Designing a nanobody against a CAP domain-containing protein from Micromonosporaceae

Target sequence: MTENKALTAAARTHSAWMAQTGTFSHTGNAGSNFVARAKAAGYAKPSAENIAYGYRTADTVVQGWMNSTGHRTNILNCKSTTVGVGVVFSASGTPYYTQDFGF

Starting nanobody (VHH): QVQLQESGGGLVQAGGSLRLSCVASGRDFRIDTVVWFRQAPGKERKFVAAIMGSIANYAESVKGRFTISRDNAKNTVHLQMNSLKPEDTAVYYCHSEDLDYYEGYWGKGTQVTVSS

Numbering is sequential along each chain and follows no antibody scheme. At the site, target F24 and Y53 meet binder V35, F37, F47 and H95. Target G54, Y55 and the helical stretch from G64 to N67 meet the binder's CDR2 loop, while target S68 meets CDR1. Target H26, F34, E49, G70 and H71 meet CDR3.

Every structure and effect here is computed, and none is confirmed by experiment. Each mutant is made from, and compared with, the baseline, meaning the best design so far.

1. The first mutant combines D32L, N57Y and E97L. All three original side chains make hydrogen bonds: D32 to target S68, N57 to the backbone of target G54, and E97 to target H26 and H71. It is a far poorer predicted binder, and the starting design remains the baseline. No reliable pose emerges. Leucine cannot supply side-chain hydrogen bonds, a plausible cause, but the individual replacements cannot be judged separately.

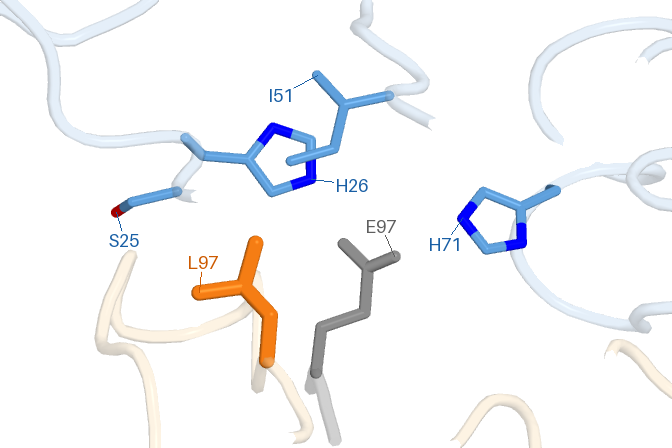
E97L is laid onto the earlier design's pose near target H26 and H71, with the old side chain gray, the new one orange and target residues blue. In every panel, a dashed line is a polar contact in that particular model; only those that persist from model to model count as bonds in the text.

2. N57E changes the CDR2 asparagine that bonds to the backbone of target G54 and rests against target Y55. The predicted effect is large and positive, and this mutant becomes the baseline. E57 gives up the hydrogen bond but stays against target Y55, which binder A50 now also touches. The negative charge may suit nearby target R56, although the contacts alone do not explain so large a gain.

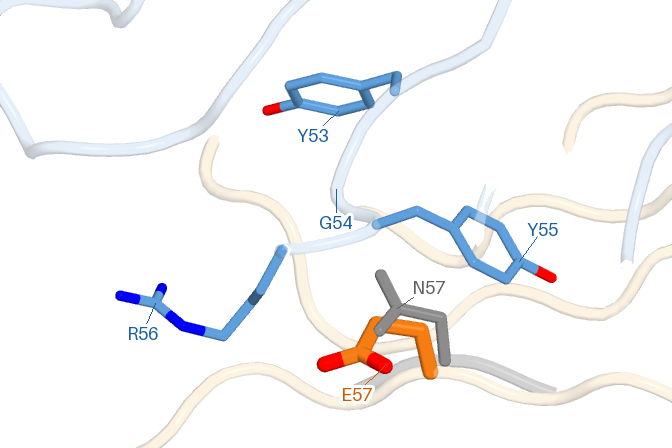
N57E is shown with target G54, Y55 and R56.

3. L99Y replaces a CDR3 leucine lying against target H26, G70 and H71. It is predicted to be strongly deleterious, so L99 stays. The tyrosine keeps target G70 and H71 and adds a hydrogen bond to target S68, but leaves target H26. Leucine's fit against both histidines probably matters more than an extra polar contact.

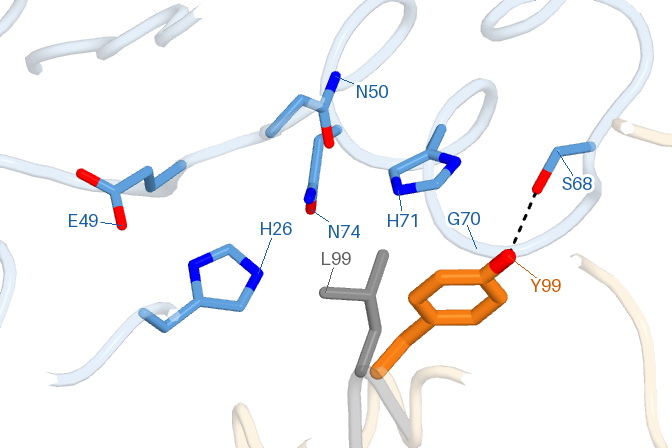
L99Y is shown with target H26, S68, G70 and H71.

4. M52Q alters a CDR2 methionine that nestles against target Y55, G64 and W65 and makes a backbone hydrogen bond to that Y55. The mutant is a much poorer predicted binder and is dropped. It cannot be placed on the target with confidence. Glutamine is about as long as methionine, which suggests that its polar amide is the difficulty in this largely nonpolar spot.

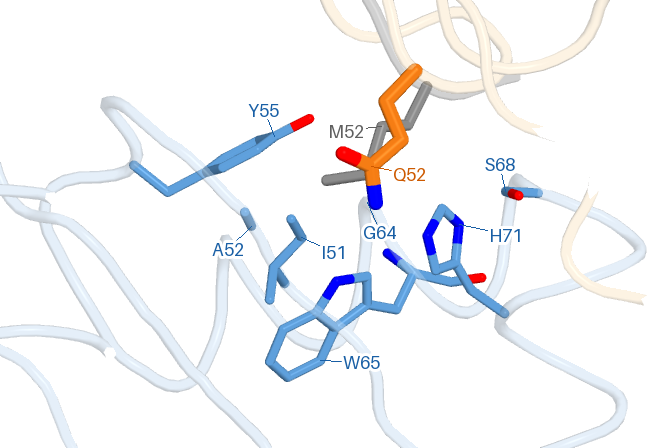
M52Q is shown with target Y55, G64 and W65.

5. A50I, E57Y and L99T come together. Binder A50 and E57 both touch target Y55, and L99 sits against target H26, G70 and H71. The predicted effect is strongly negative, and the baseline holds. The pose is too uncertain to read. Two larger side chains may crowd target Y55, and threonine offers less nonpolar surface than leucine, but neither explanation is tested alone.

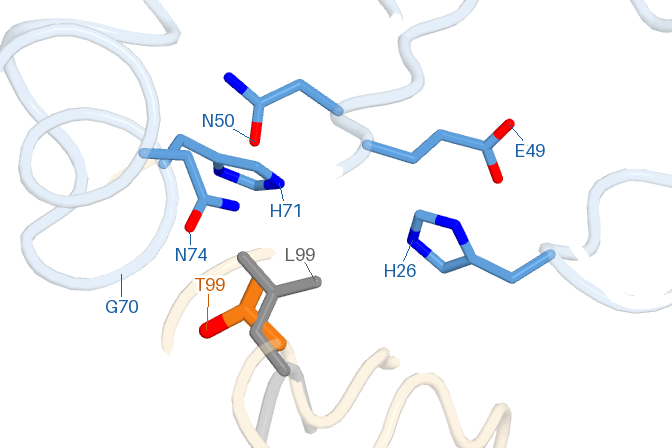
L99T is shown with target H26, G70 and H71.

6. This mutant carries M52T, E57N and L99N. In the baseline, M52 and E57 share target Y55, M52 also reaches target G64 and W65, and L99 meets target H26, G70 and H71. The set is predicted to be highly deleterious and is discarded. No dependable binding geometry results. Two hydrophobic side chains become polar while the gain from mutant 2 is undone, and any of these could contribute.

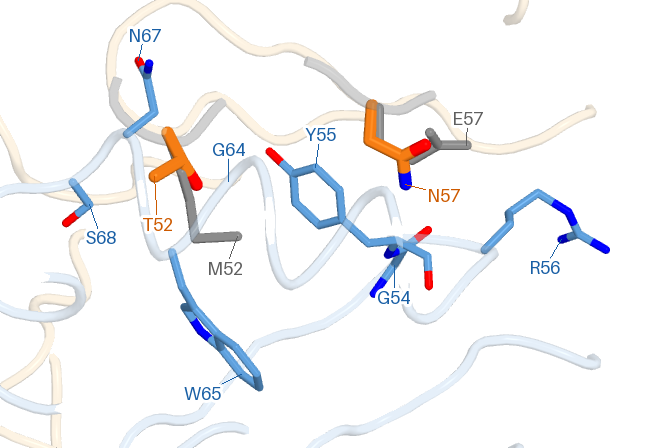
M52T and E57N are laid onto the earlier design's pose near target Y55, R56, G64 and W65.

7. H95S shortens a CDR3 residue whose ring leans on target F24. This is a poorer predicted binder, so H95 is retained. Serine makes no lasting contact with the target, and binder I55 loses its contact with target Q63. Position 95 seems to need enough reach to cover the target's phenyl ring.

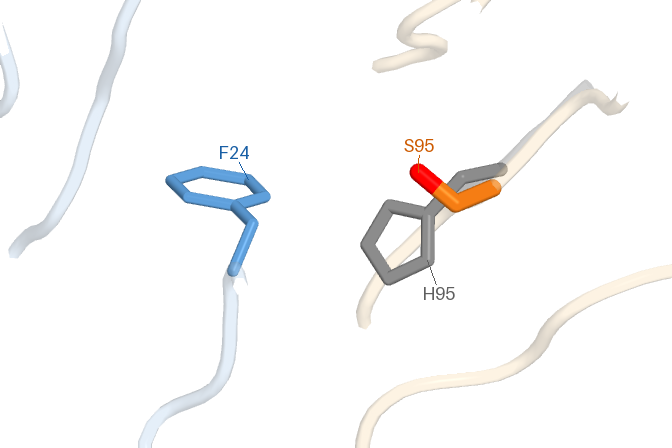
H95S is shown with target F24.

8. M52F, L99I and Y102R are made at once. M52 lies against target Y55, G64 and W65, and L99 against target H26, G70 and H71. Y102 contacts target H26, F34 and E49 and bonds to the E49 backbone. The predicted effect is large and negative, and none is kept. The complex is too uncertain to assign contacts. A rigid ring at 52, altered branching at 99 or a charge at 102 could each spoil the fit.

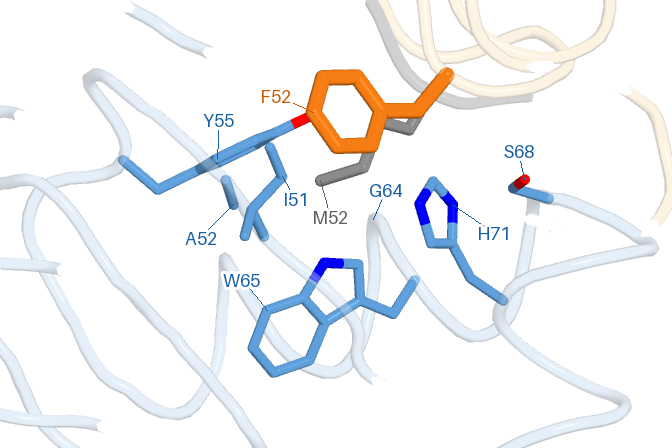
M52F is shown with target Y55, G64 and W65.

9. The replacements here are G53F, I55V and L99G. G53 only grazes target N67. I55 makes a backbone hydrogen bond to target Y55 and lies along target Q63, G64 and N67, while L99 covers target H26, G70 and H71. The result is a far poorer predicted binder, leaving the baseline unchanged. No trustworthy pose is found. Added bulk at 53 and lost packing at 55 and 99 are all possible causes.

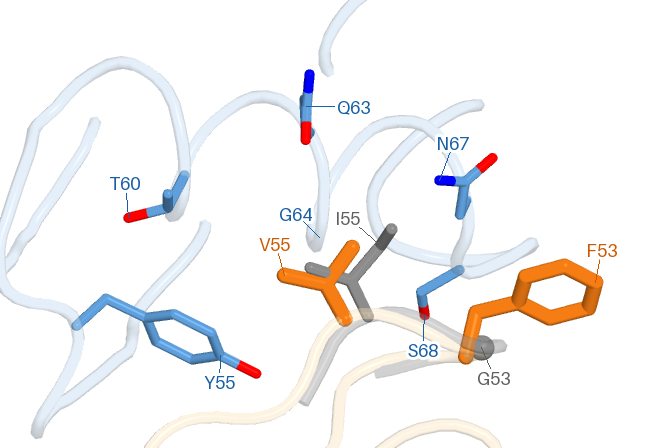
I55V and G53F are shown with target Y55, Q63, G64 and N67.

10. M52N puts an asparagine where methionine meets target Y55, G64 and W65. It is predicted to be strongly deleterious and is not adopted. The nanobody's placement becomes uncertain, as with M52Q. Two amides of different length now give the same result, which supports a need for nonpolar character beside these aromatic target residues.

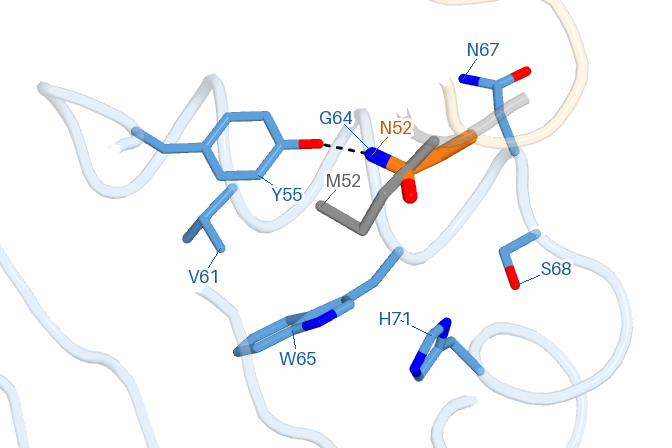
M52N is shown with target Y55, V61, G64 and W65.

11. V34A, A50P and M52L are combined. V34, in CDR1, has no consistent target contact, A50 touches target Y55, and M52 meets target Y55, G64 and W65. The mutant is a better predicted binder, and all three replacements enter the baseline. A34 still makes no lasting contact, while P50 and L52 keep their predecessors' partners. Elsewhere, binder T33 regains contact with target H71, binder Y58 adds a backbone hydrogen bond to target R56, and binder I55 leaves target Q63. Leucine plausibly preserves the nonpolar fit and proline may stiffen the base of CDR2, but the credit belongs to the set.

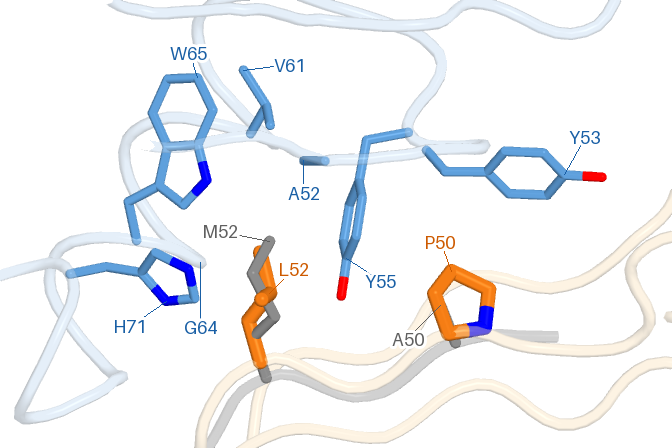
M52L and A50P are shown with target Y53, Y55, G64 and W65.

12. T33S removes a methyl group from the CDR1 residue that rests on target H71. The predicted effect is positive, and S33 joins the baseline. Serine only brushes target S68 and H71, but neighbouring binder D32 gains a hydrogen bond to the backbone of target G70. Binder E97 loses its packing against target H26 while keeping the hydrogen bond. The smaller side chain may let CDR1 settle into a more favorable position.

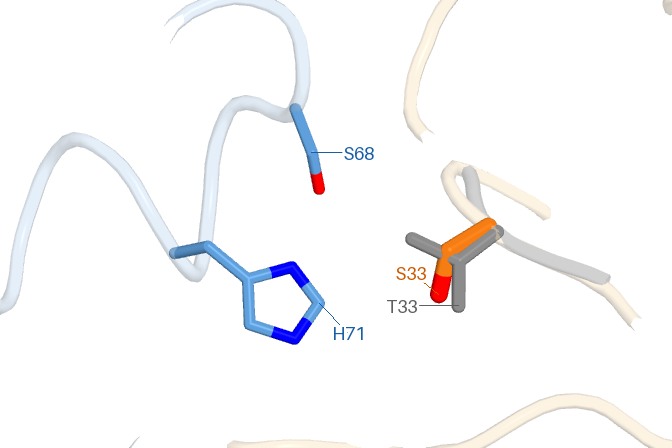
T33S is shown with target S68 and H71.

13. Y102H exchanges the CDR3 ring that spans target H26, F34 and E49 and bonds to the E49 backbone. This is a much poorer predicted binder, so tyrosine stays. Histidine touches only target F34, and binder F47 loses its backbone hydrogen bond to target Y53. The smaller ring probably cannot reproduce the reach of tyrosine and its hydroxyl.

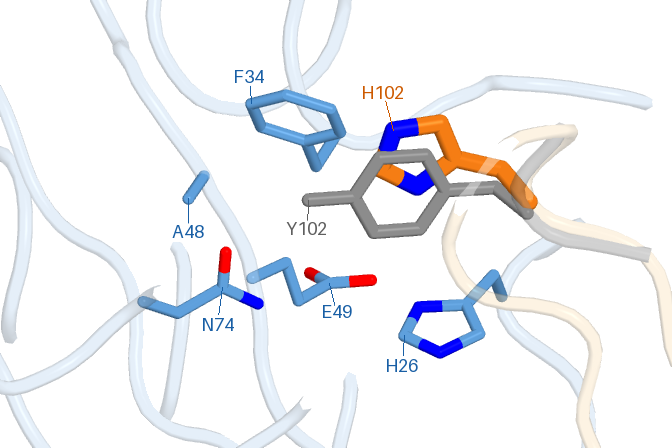
Y102H is shown with target H26, F34 and E49.

14. H95M places a flexible, nonpolar side chain where histidine contacts target F24. It is predicted to be roughly neutral, and the baseline keeps H95. Methionine also reaches target F24, although the backbone hydrogen bond from binder F47 to target Y53 disappears. Taken with H95S, this suggests that size matters more here than histidine's particular chemistry.

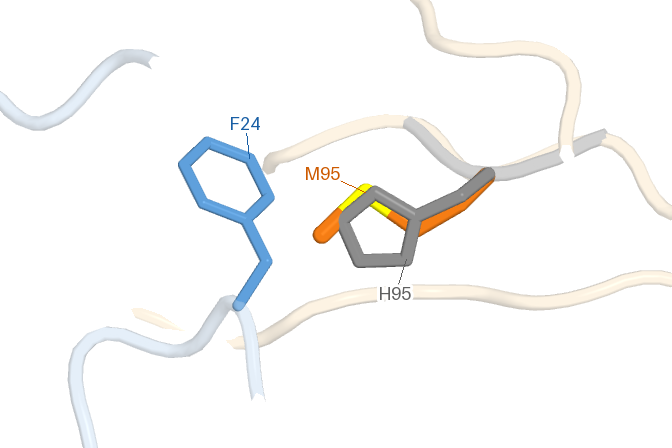
H95M is shown with target F24.

15. I51H changes a binder CDR2 residue that has only glancing contact with target Y55. The predicted effect is strongly negative, and isoleucine is retained. Histidine touches target Y55 just as lightly, so the contacts do not explain the loss. The isoleucine may support the loop from within the nanobody's fold.

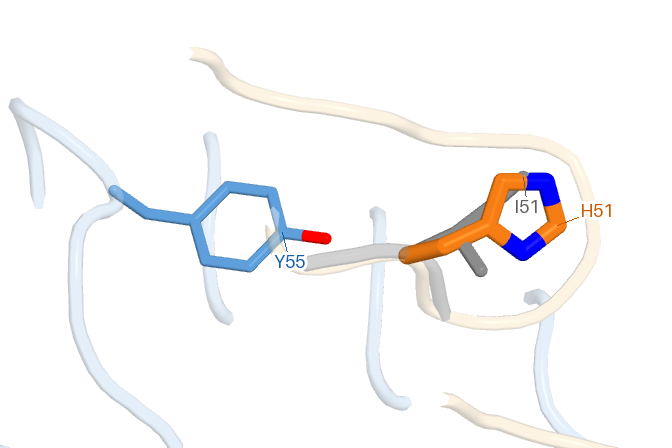
Binder I51H is shown with target Y55.

16. S54N, E97L and Y102F are made together. S54 bonds to target N67 through both backbone and side chain, and E97 bonds to target H26 and H71. Y102 lies against target H26, F34 and E49 and bonds to the E49 backbone. The combination is predicted to be highly deleterious and is set aside. N54 keeps only the backbone bond, L97 trades its histidine bonds for contact with target F24 and I51, and F102 keeps the packing without the hydrogen bond. The lost polar contacts are the likely cause, though their separate shares are unknown.

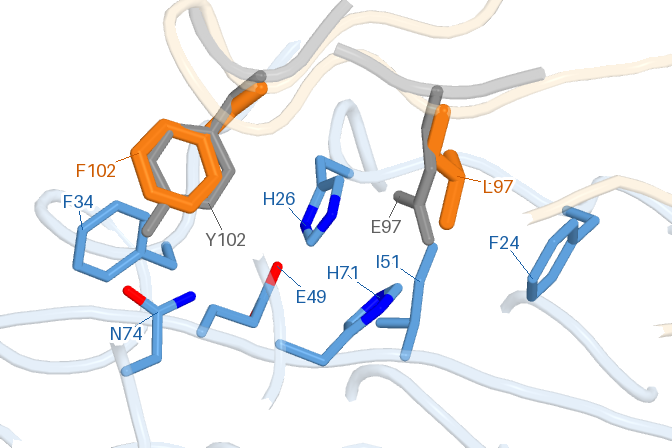
Y102F and E97L are shown with target F24, H26, F34, E49, I51 and H71.

The best design overall is mutant 12, which carries T33S, V34A, A50P, M52L and N57E. It is a far better predicted binder than the starting nanobody, and its interface is modelled with confidence.

Final sequence: QVQLQESGGGLVQAGGSLRLSCVASGRDFRIDSAVWFRQAPGKERKFVAPILGSIAEYAESVKGRFTISRDNAKNTVHLQMNSLKPEDTAVYYCHSEDLDYYEGYWGKGTQVTVSS

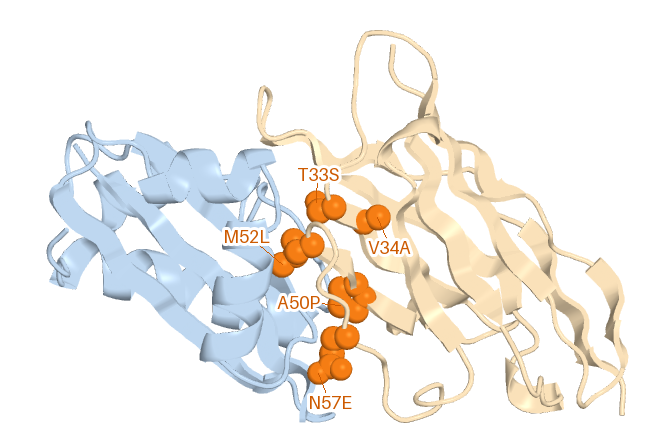
The whole final complex is shown with the target pale blue, the binder pale orange and the side chains that differ from the start as orange spheres.

In CDR2, the predictions favor a nonpolar, non-aromatic side chain at 52, leucine or methionine, against target Y55, G64 and W65. They prefer glutamate to asparagine at 57, where it finally rests on target Y55 and R56. Binder P50, L52 and A34 are supported only as a group. In CDR1, they favor a small serine at 33 beside D32, which bonds to target S68 and the backbone of target T69 and G70.

In CDR3, the predictions favor leucine at 99 against target H26 and H71, tyrosine at 102 reaching the backbone of target E49, and a side chain at 95 large enough to meet target F24. Hydrogen-bonding groups at binder 54 and 97 also appear useful, though that evidence comes only from combined replacements. Framework F37 and F47 cover target Y53 but are never varied.

The changes to avoid, by these predictions, are polar amides at binder 52, histidine at 51 or 102, serine at 95, tyrosine at 99, and the removal of several interface hydrogen bonds at once.